The target was the UPF0235 protein HC869_02820 from Alphaproteobacteria, or possibly one domain of it: MGLGGDPWRRGKSGIEVRARVVPRSSKDQVEGIDETPQGPALRVRVRAVPDKGQANRSVEKTVADWLGVPRTSVAITAGTTSRVKLVAIAGKPDFVEAVIRDRVAELKPS

The starting design was an antibody Fv, numbered sequentially along each chain: VH: EVQLVESGGGLVKPGGSLKLSCAASGFTLSDGLMSWVRQSPEKRLEWVAEVIKSGSSTYYPDTLTGRFTISRDNAKNTLYLEMTSLRSEDTAMYYCASRTNKTNYWGQGTLVTVSA VL: DIVMTQSPSSLAVSVGEKVTMSCRSSQSIEEIFLLRNYRAWFQQKPGQSPKMLIYWLNKRASGVPDRFTGSGSGTDFTLTISSVQAEDLAVYYCKQIAFPYTFGGGTKLEIK

The site was largely helical, comprising target residues Asp94 to Glu106, the neighboring Trp66 to Pro70, and a patch around Asp6 and Trp8. The heavy chain initially met Asp6, Trp8 and charged residues from Glu97 to Glu106, while the light chain lay against Phe95, Val99, Arg103 and their neighbors. All structures and binding effects described here were computed, and none was tested experimentally. Each mutant was built on and compared with the best design so far, termed the reference.

Light-chain Y101K, in CDR-L3, increased predicted affinity and became the reference. The tyrosine had hydrogen-bonded to target Arg101, whereas the lysine placed a like charge near it, so the local contacts did not explain the gain. Elsewhere, heavy-chain Lys53 gained packing and a hydrogen bond with target Val104, while heavy-chain Leu33 and Asn101 each lost an interaction.

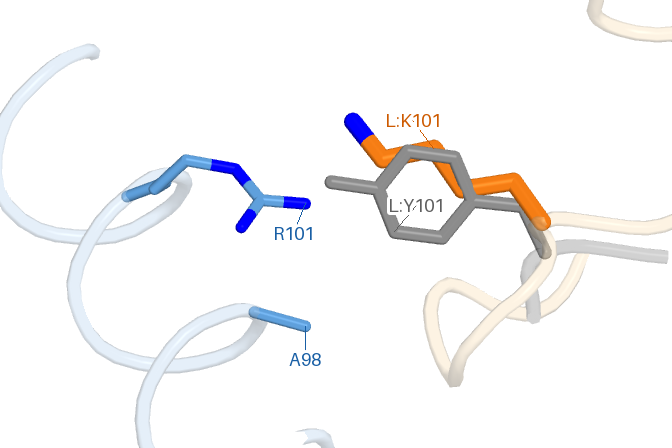
Light-chain Y101K near target Ala98 and Arg101, with the old side chain gray, the new one orange and target residues blue. Throughout, dashed lines are the polar contacts of just the one model drawn; the discussion ignores those that don't recur across predictions.

The mutant combining heavy-chain I52M (CDR-H2) and light-chain L35I (CDR-L1) ranked far lower and was discarded. The isoleucine had rested against target Trp8 and Arg101, and the leucine against Phe95. Both substitutions changed shape while preserving hydrophobicity, but the complex could not be modeled reliably, and neither could be blamed individually.

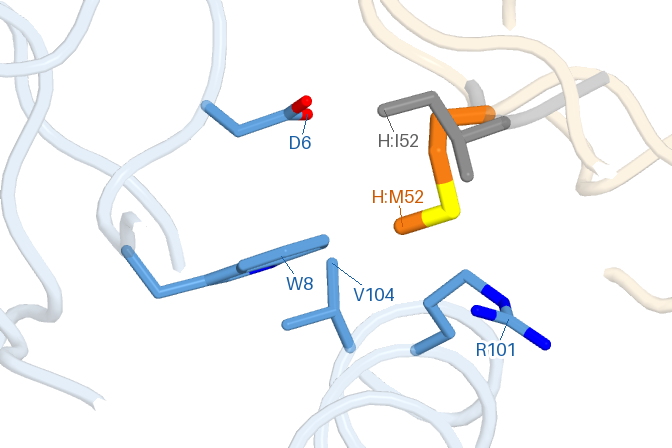
Heavy-chain I52M with target Asp6, Trp8, Arg101 and Val104.

Heavy-chain R99L, in CDR-H3, was predicted to bind more weakly and was not kept. The arginine had formed salt bridges with target Asp102 and Glu106, whereas the shorter, uncharged leucine made no consistent contact. New interactions between heavy-chain Thr100 and target Glu106 apparently did not replace the charge pairing.

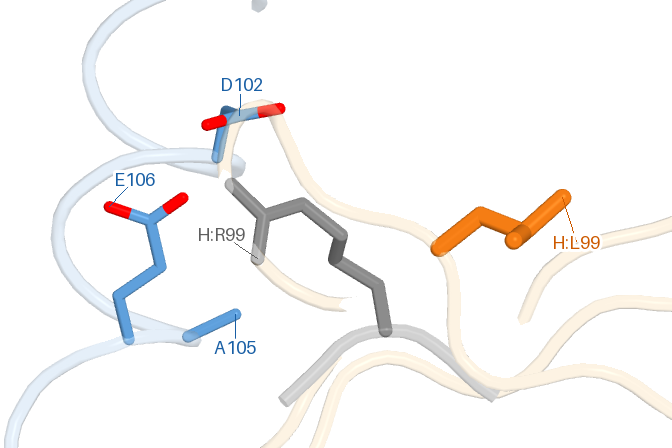
Heavy-chain R99L beside target Asp102, Ala105 and Glu106.

Light-chain Y55R and K101R together outperformed the reference in silico, and both were carried forward. At framework position 55, arginine replaced a hydrogen bond to target Glu106 with a salt bridge and retained the packing, although it lay near target Arg103. At position 101, arginine added packing and a hydrogen bond to the backbone of target Ala98, while remaining close to target Arg101. Either set of contacts could have outweighed the nearby like charges.

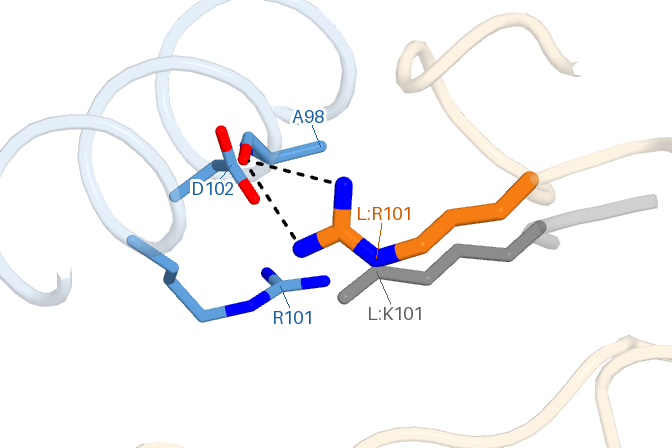
Light-chain K101R with target Ala98, Arg101 and Asp102.

Heavy-chain T100D with N101E, both in CDR-H3, sharply decreased predicted affinity, and the reference stood. The threonine had only grazed target Ala105, while the asparagine had shared a backbone hydrogen bond with it. No dependable binding mode emerged for the mutant. Added negative charge near target Asp102 and Glu106 was a plausible cause, though the substitutions were not tested separately.

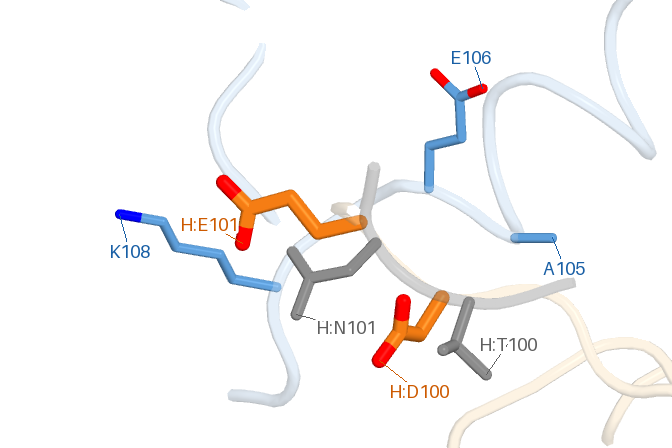
Heavy-chain T100D and N101E near target Ala105, Glu106 and Lys108.

Pairing light-chain R55T with F99Y (CDR-L3) was predicted to destabilize the complex, so neither was retained. Threonine gave up the salt bridge to target Glu106 and made only marginal contact with that residue and Asp102. Tyrosine preserved the phenylalanine's packing on target Asp94 and also reached Phe95. The lost salt bridge was therefore the likelier explanation.

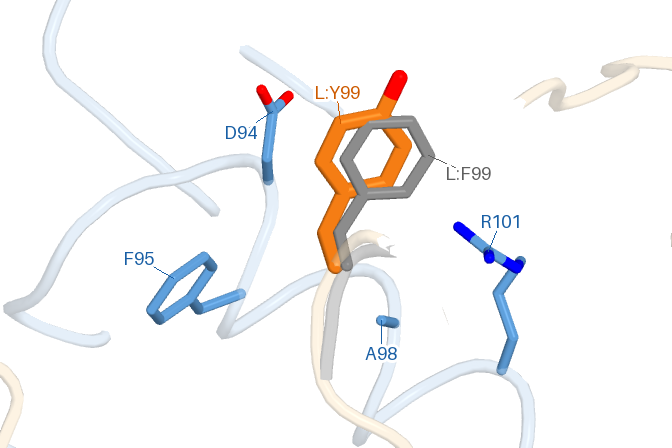
Light-chain F99Y alongside target Asp94, Phe95, Ala98 and Arg101.

Heavy-chain I52F left predicted affinity essentially unchanged and was not adopted. The ring maintained the isoleucine's contacts with target Trp8 and Arg101 and extended to Val104 and Ala105. The position evidently had room for a larger hydrophobic side chain, but the broader contact brought no clear benefit.

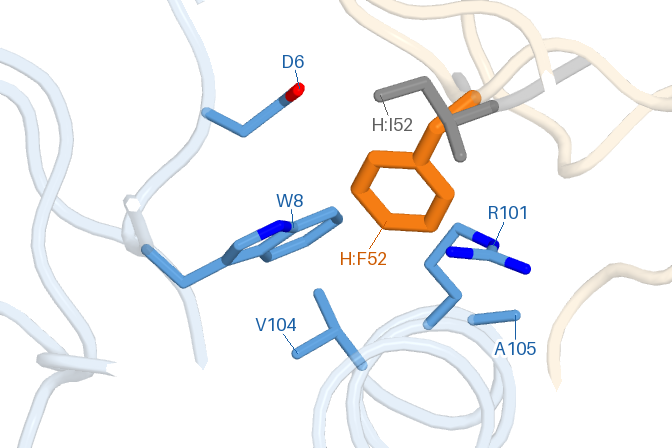
Heavy-chain I52F among target Trp8, Arg101, Val104 and Ala105.

A mutant carrying light-chain L34V (CDR-L1) and F99Y ranked level with the reference, which stayed in place. The leucine had brushed target Val69, whereas valine lay against Phe95, a contact that light-chain Glu31 lost. Position 99 still packed on target Asp94. The tolerance of F99Y here supported, without proving, the inference that R55T had caused the earlier decrease.

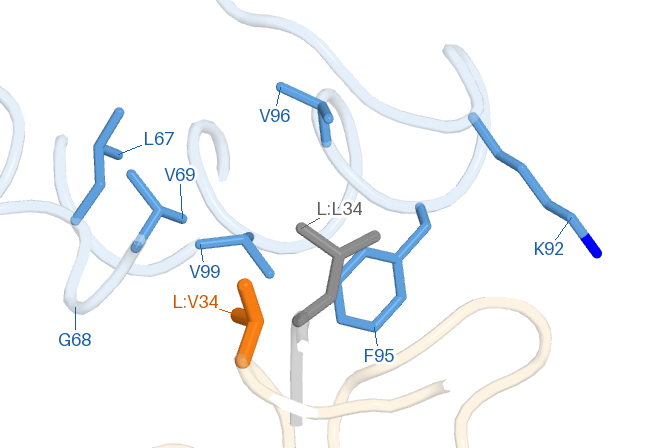
Light-chain L34V with target Val69, Phe95, Val96 and Val99.

Light-chain E30D, in CDR-L1, had no appreciable effect on predicted binding and was set aside. Neither acidic side chain engaged the target consistently, which probably explained why shortening it mattered little.

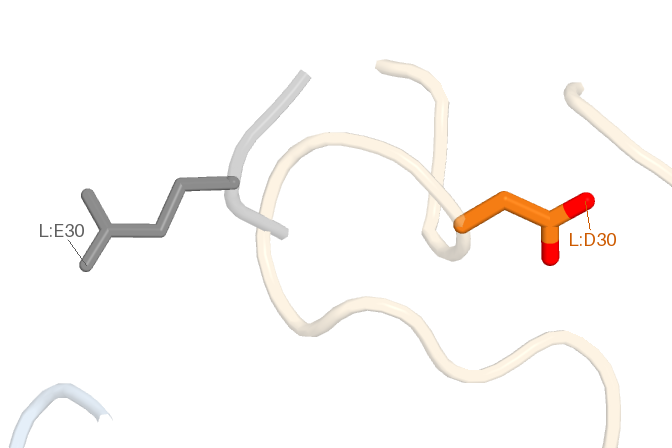
Light-chain E30D, with the old binder laid onto the new pose and no target residue close enough to draw.

With heavy-chain S56H, in CDR-H2, the design performed comparably in silico, and serine was retained. Its hydrogen bond to target Asp6 gave way to histidine packing on Gly5, and heavy-chain Lys53 gained a hydrogen bond to the backbone of target Leu107. The serine's bond thus appeared replaceable.

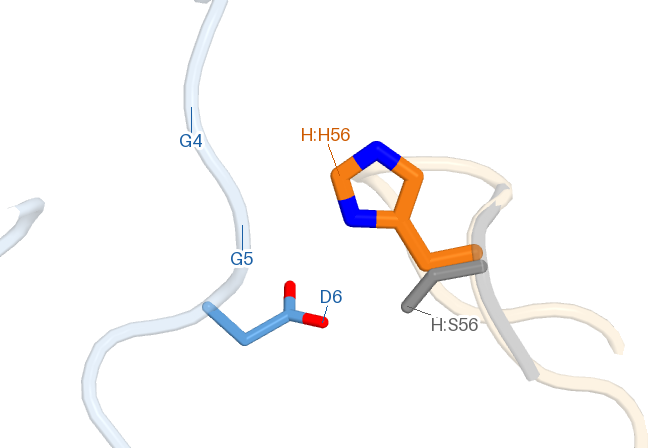
Heavy-chain S56H next to target Gly4, Gly5 and Asp6.

Heavy-chain R99F was predicted to bind far more weakly and was rejected. The arginine had paired with target Asp102 and Glu106 and packed against Ala105 and Glu106; with phenylalanine, the Fv could not be placed with confidence. As with R99L, the result suggested that hydrophobic bulk could not stand in for a positive charge at this acidic patch.

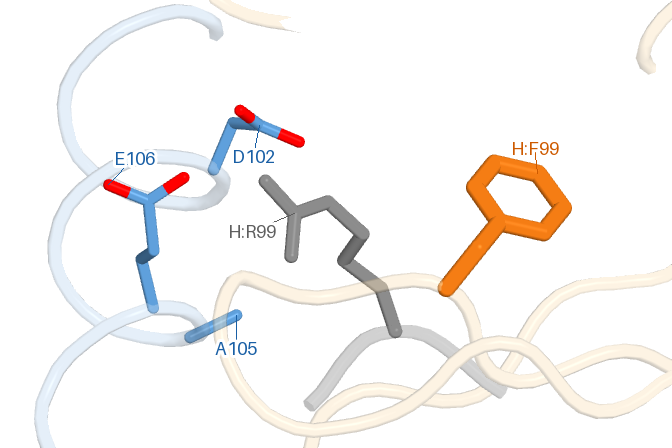
Heavy-chain R99F laid onto the earlier design's pose, with target Asp102, Ala105 and Glu106.

Light-chain I97M, in CDR-L3, also ranked far below the reference and was dropped. The isoleucine had packed against target Asp102, and the mutant's binding geometry was uncertain. A compact, branched side chain may have fitted better than flexible methionine, but the contacts did not account for so large a loss.

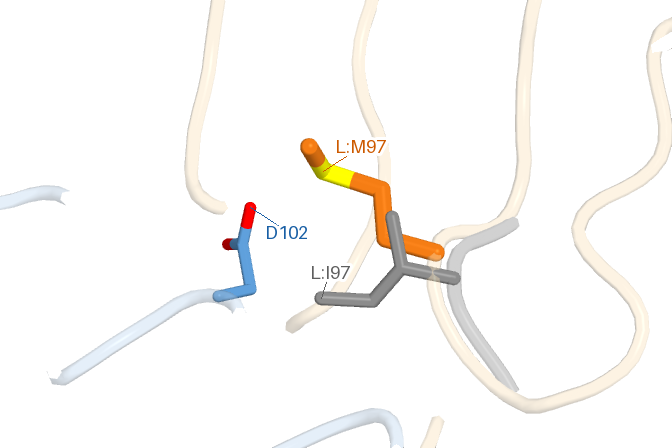
Light-chain I97M beside target Asp102.

Predicted affinity fell steeply with light-chain W56E, in CDR-L2, which was not kept. The tryptophan had covered target Gly68 and Arg103. Glutamate formed a salt bridge with Arg103 but also approached the like-charged target Glu106, and heavy-chain Tyr59 lost its contacts across the interface. The new ion pair seemingly could not offset that repulsion and the missing aromatic surface.

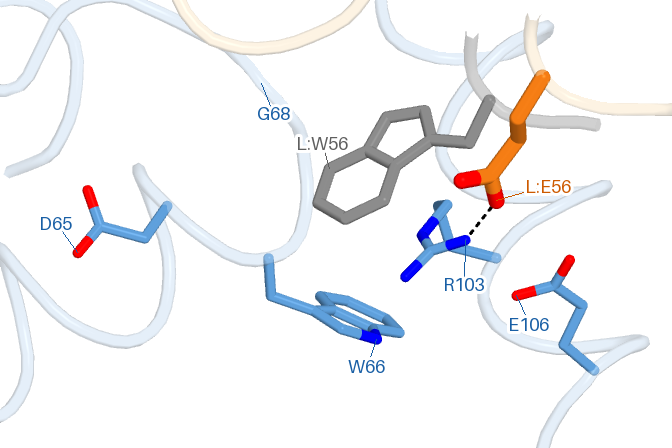
Light-chain W56E with target Asp65, Trp66, Gly68, Arg103 and Glu106.

Heavy-chain Y59E, in CDR-H2, underperformed by a wide margin in silico, leaving the reference unchanged. The tyrosine had hydrogen-bonded to target Glu97 and packed against both Glu97 and Arg101. Glutamate lost these interactions and set a negative charge beside Glu97, probably turning a favorable contact into a repulsive one.

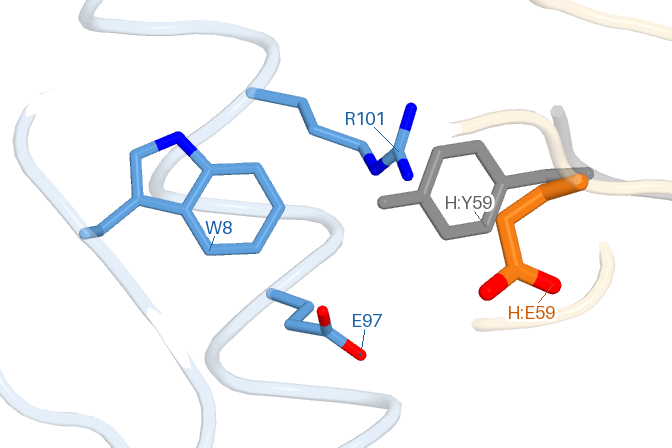
Heavy-chain Y59E near target Trp8, Glu97 and Arg101.

Light-chain W56D was predicted to destabilize the complex severely and was likewise discarded. It removed the ring that had lain on target Gly68 and Arg103, and no credible pose was obtained. Together with W56E, this suggested that a small acidic side chain was a poor replacement for tryptophan here.

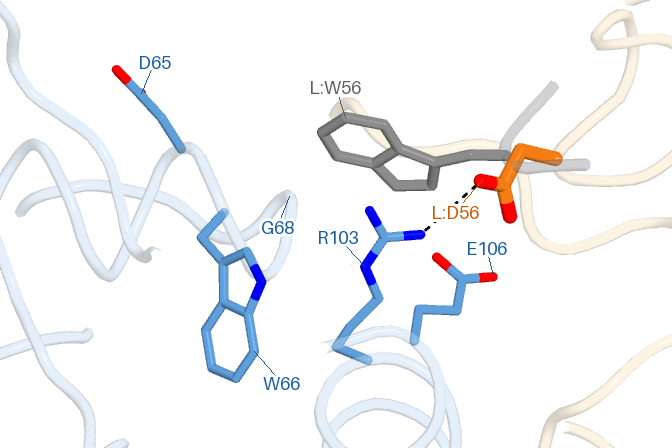
Light-chain W56D with target Asp65, Trp66, Gly68, Arg103 and Glu106.

Heavy-chain K102G, in CDR-H3, was predicted to bind more tightly and became the reference. The lysine had made no persistent target contact, whereas the glycine backbone hydrogen-bonded to target Glu106. Glycine's flexibility may have let the loop adopt this arrangement. Heavy-chain Lys53 also gained contacts with target Ala105 and Leu107, although the backbone hydrogen bond between heavy-chain Asn101 and target Ala105 was lost.

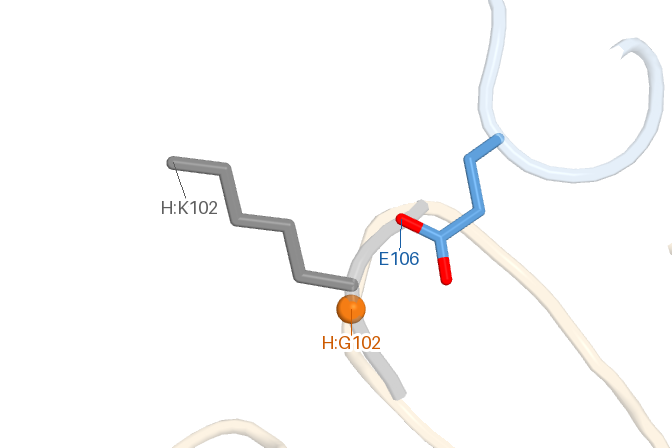
Heavy-chain K102G beside target Glu106.

Light-chain Y38R, in CDR-L1, greatly decreased predicted affinity and was not retained. Arginine preserved the tyrosine's hydrogen bond to the backbone of target Leu67 and its packing on Val99, but no longer packed against Leu67 or Arg103. Heavy-chain Gly102 also lost its bond to target Glu106. This partly hydrophobic surface, bordered by a positive charge, appeared better suited to a neutral aromatic ring.

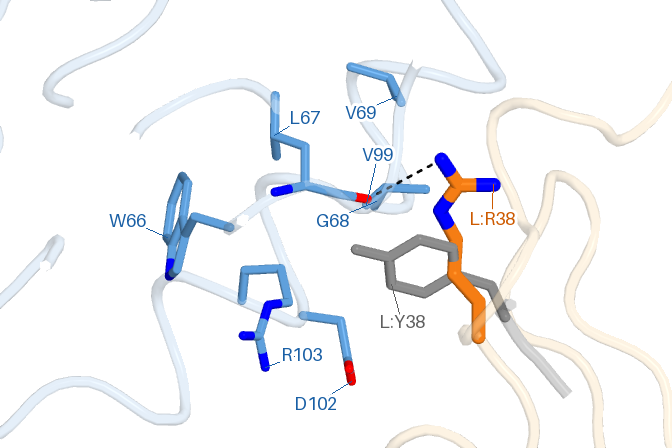
Light-chain Y38R among target Leu67, Gly68, Val99, Asp102 and Arg103.

Light-chain E30Q ranked about the same as the reference and did not replace it. The glutamate had been only at the edge of contact with target Lys92, and glutamine had no stable partner. Taken with E30D, this implied that neither length nor charge mattered much here.

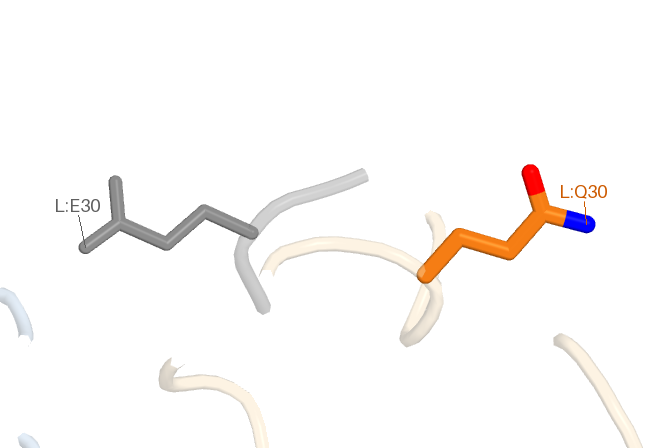
Light-chain E30Q, with the old binder laid onto the new pose and no target residue within drawing range.

The best design carried light-chain Y55R and Y101R (reached through lysine) and heavy-chain K102G. It ranked far higher than the starting design, and its interface was predicted with confidence.

Its sequence was: VH: EVQLVESGGGLVKPGGSLKLSCAASGFTLSDGLMSWVRQSPEKRLEWVAEVIKSGSSTYYPDTLTGRFTISRDNAKNTLYLEMTSLRSEDTAMYYCASRTNGTNYWGQGTLVTVSA VL: DIVMTQSPSSLAVSVGEKVTMSCRSSQSIEEIFLLRNYRAWFQQKPGQSPKMLIRWLNKRASGVPDRFTGSGSGTDFTLTISSVQAEDLAVYYCKQIAFPRTFGGGTKLEIK

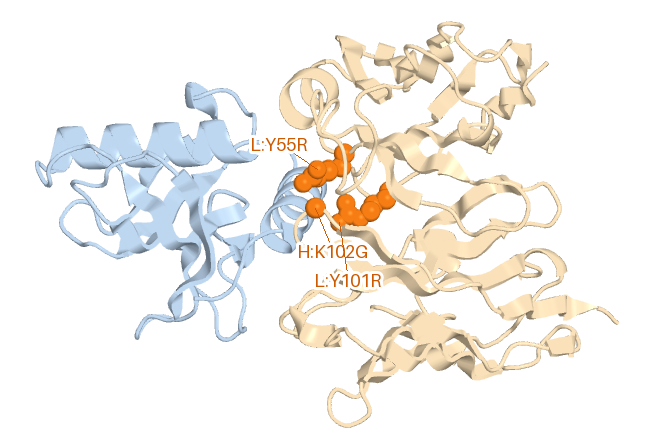
The final complex, with the target pale blue, the binder pale orange and side chains that differ from the start as orange spheres.

Overall, the predictions favored positive charge facing target Asp102 and Glu106, supplied by heavy-chain Arg99 and probably aided by light-chain Arg55, with glycine at heavy-chain position 102 offering a backbone hydrogen bond. They favored aromatic side chains at light-chain positions 38 and 56, covering target Leu67, Val99 and Arg103, and at heavy-chain position 59, against target Glu97 and Arg101. Light-chain position 97 preferred isoleucine to methionine, while heavy-chain position 52 accepted isoleucine or phenylalanine over target Trp8. Basic residues suited light-chain position 101 despite the nearby target Arg101, and light-chain position 30 and heavy-chain position 56 tolerated the substitutions tried. The models argued against hydrophobic replacements for heavy-chain Arg99, charged replacements for those aromatic residues, and acidic side chains directed at target Glu97 or Glu106.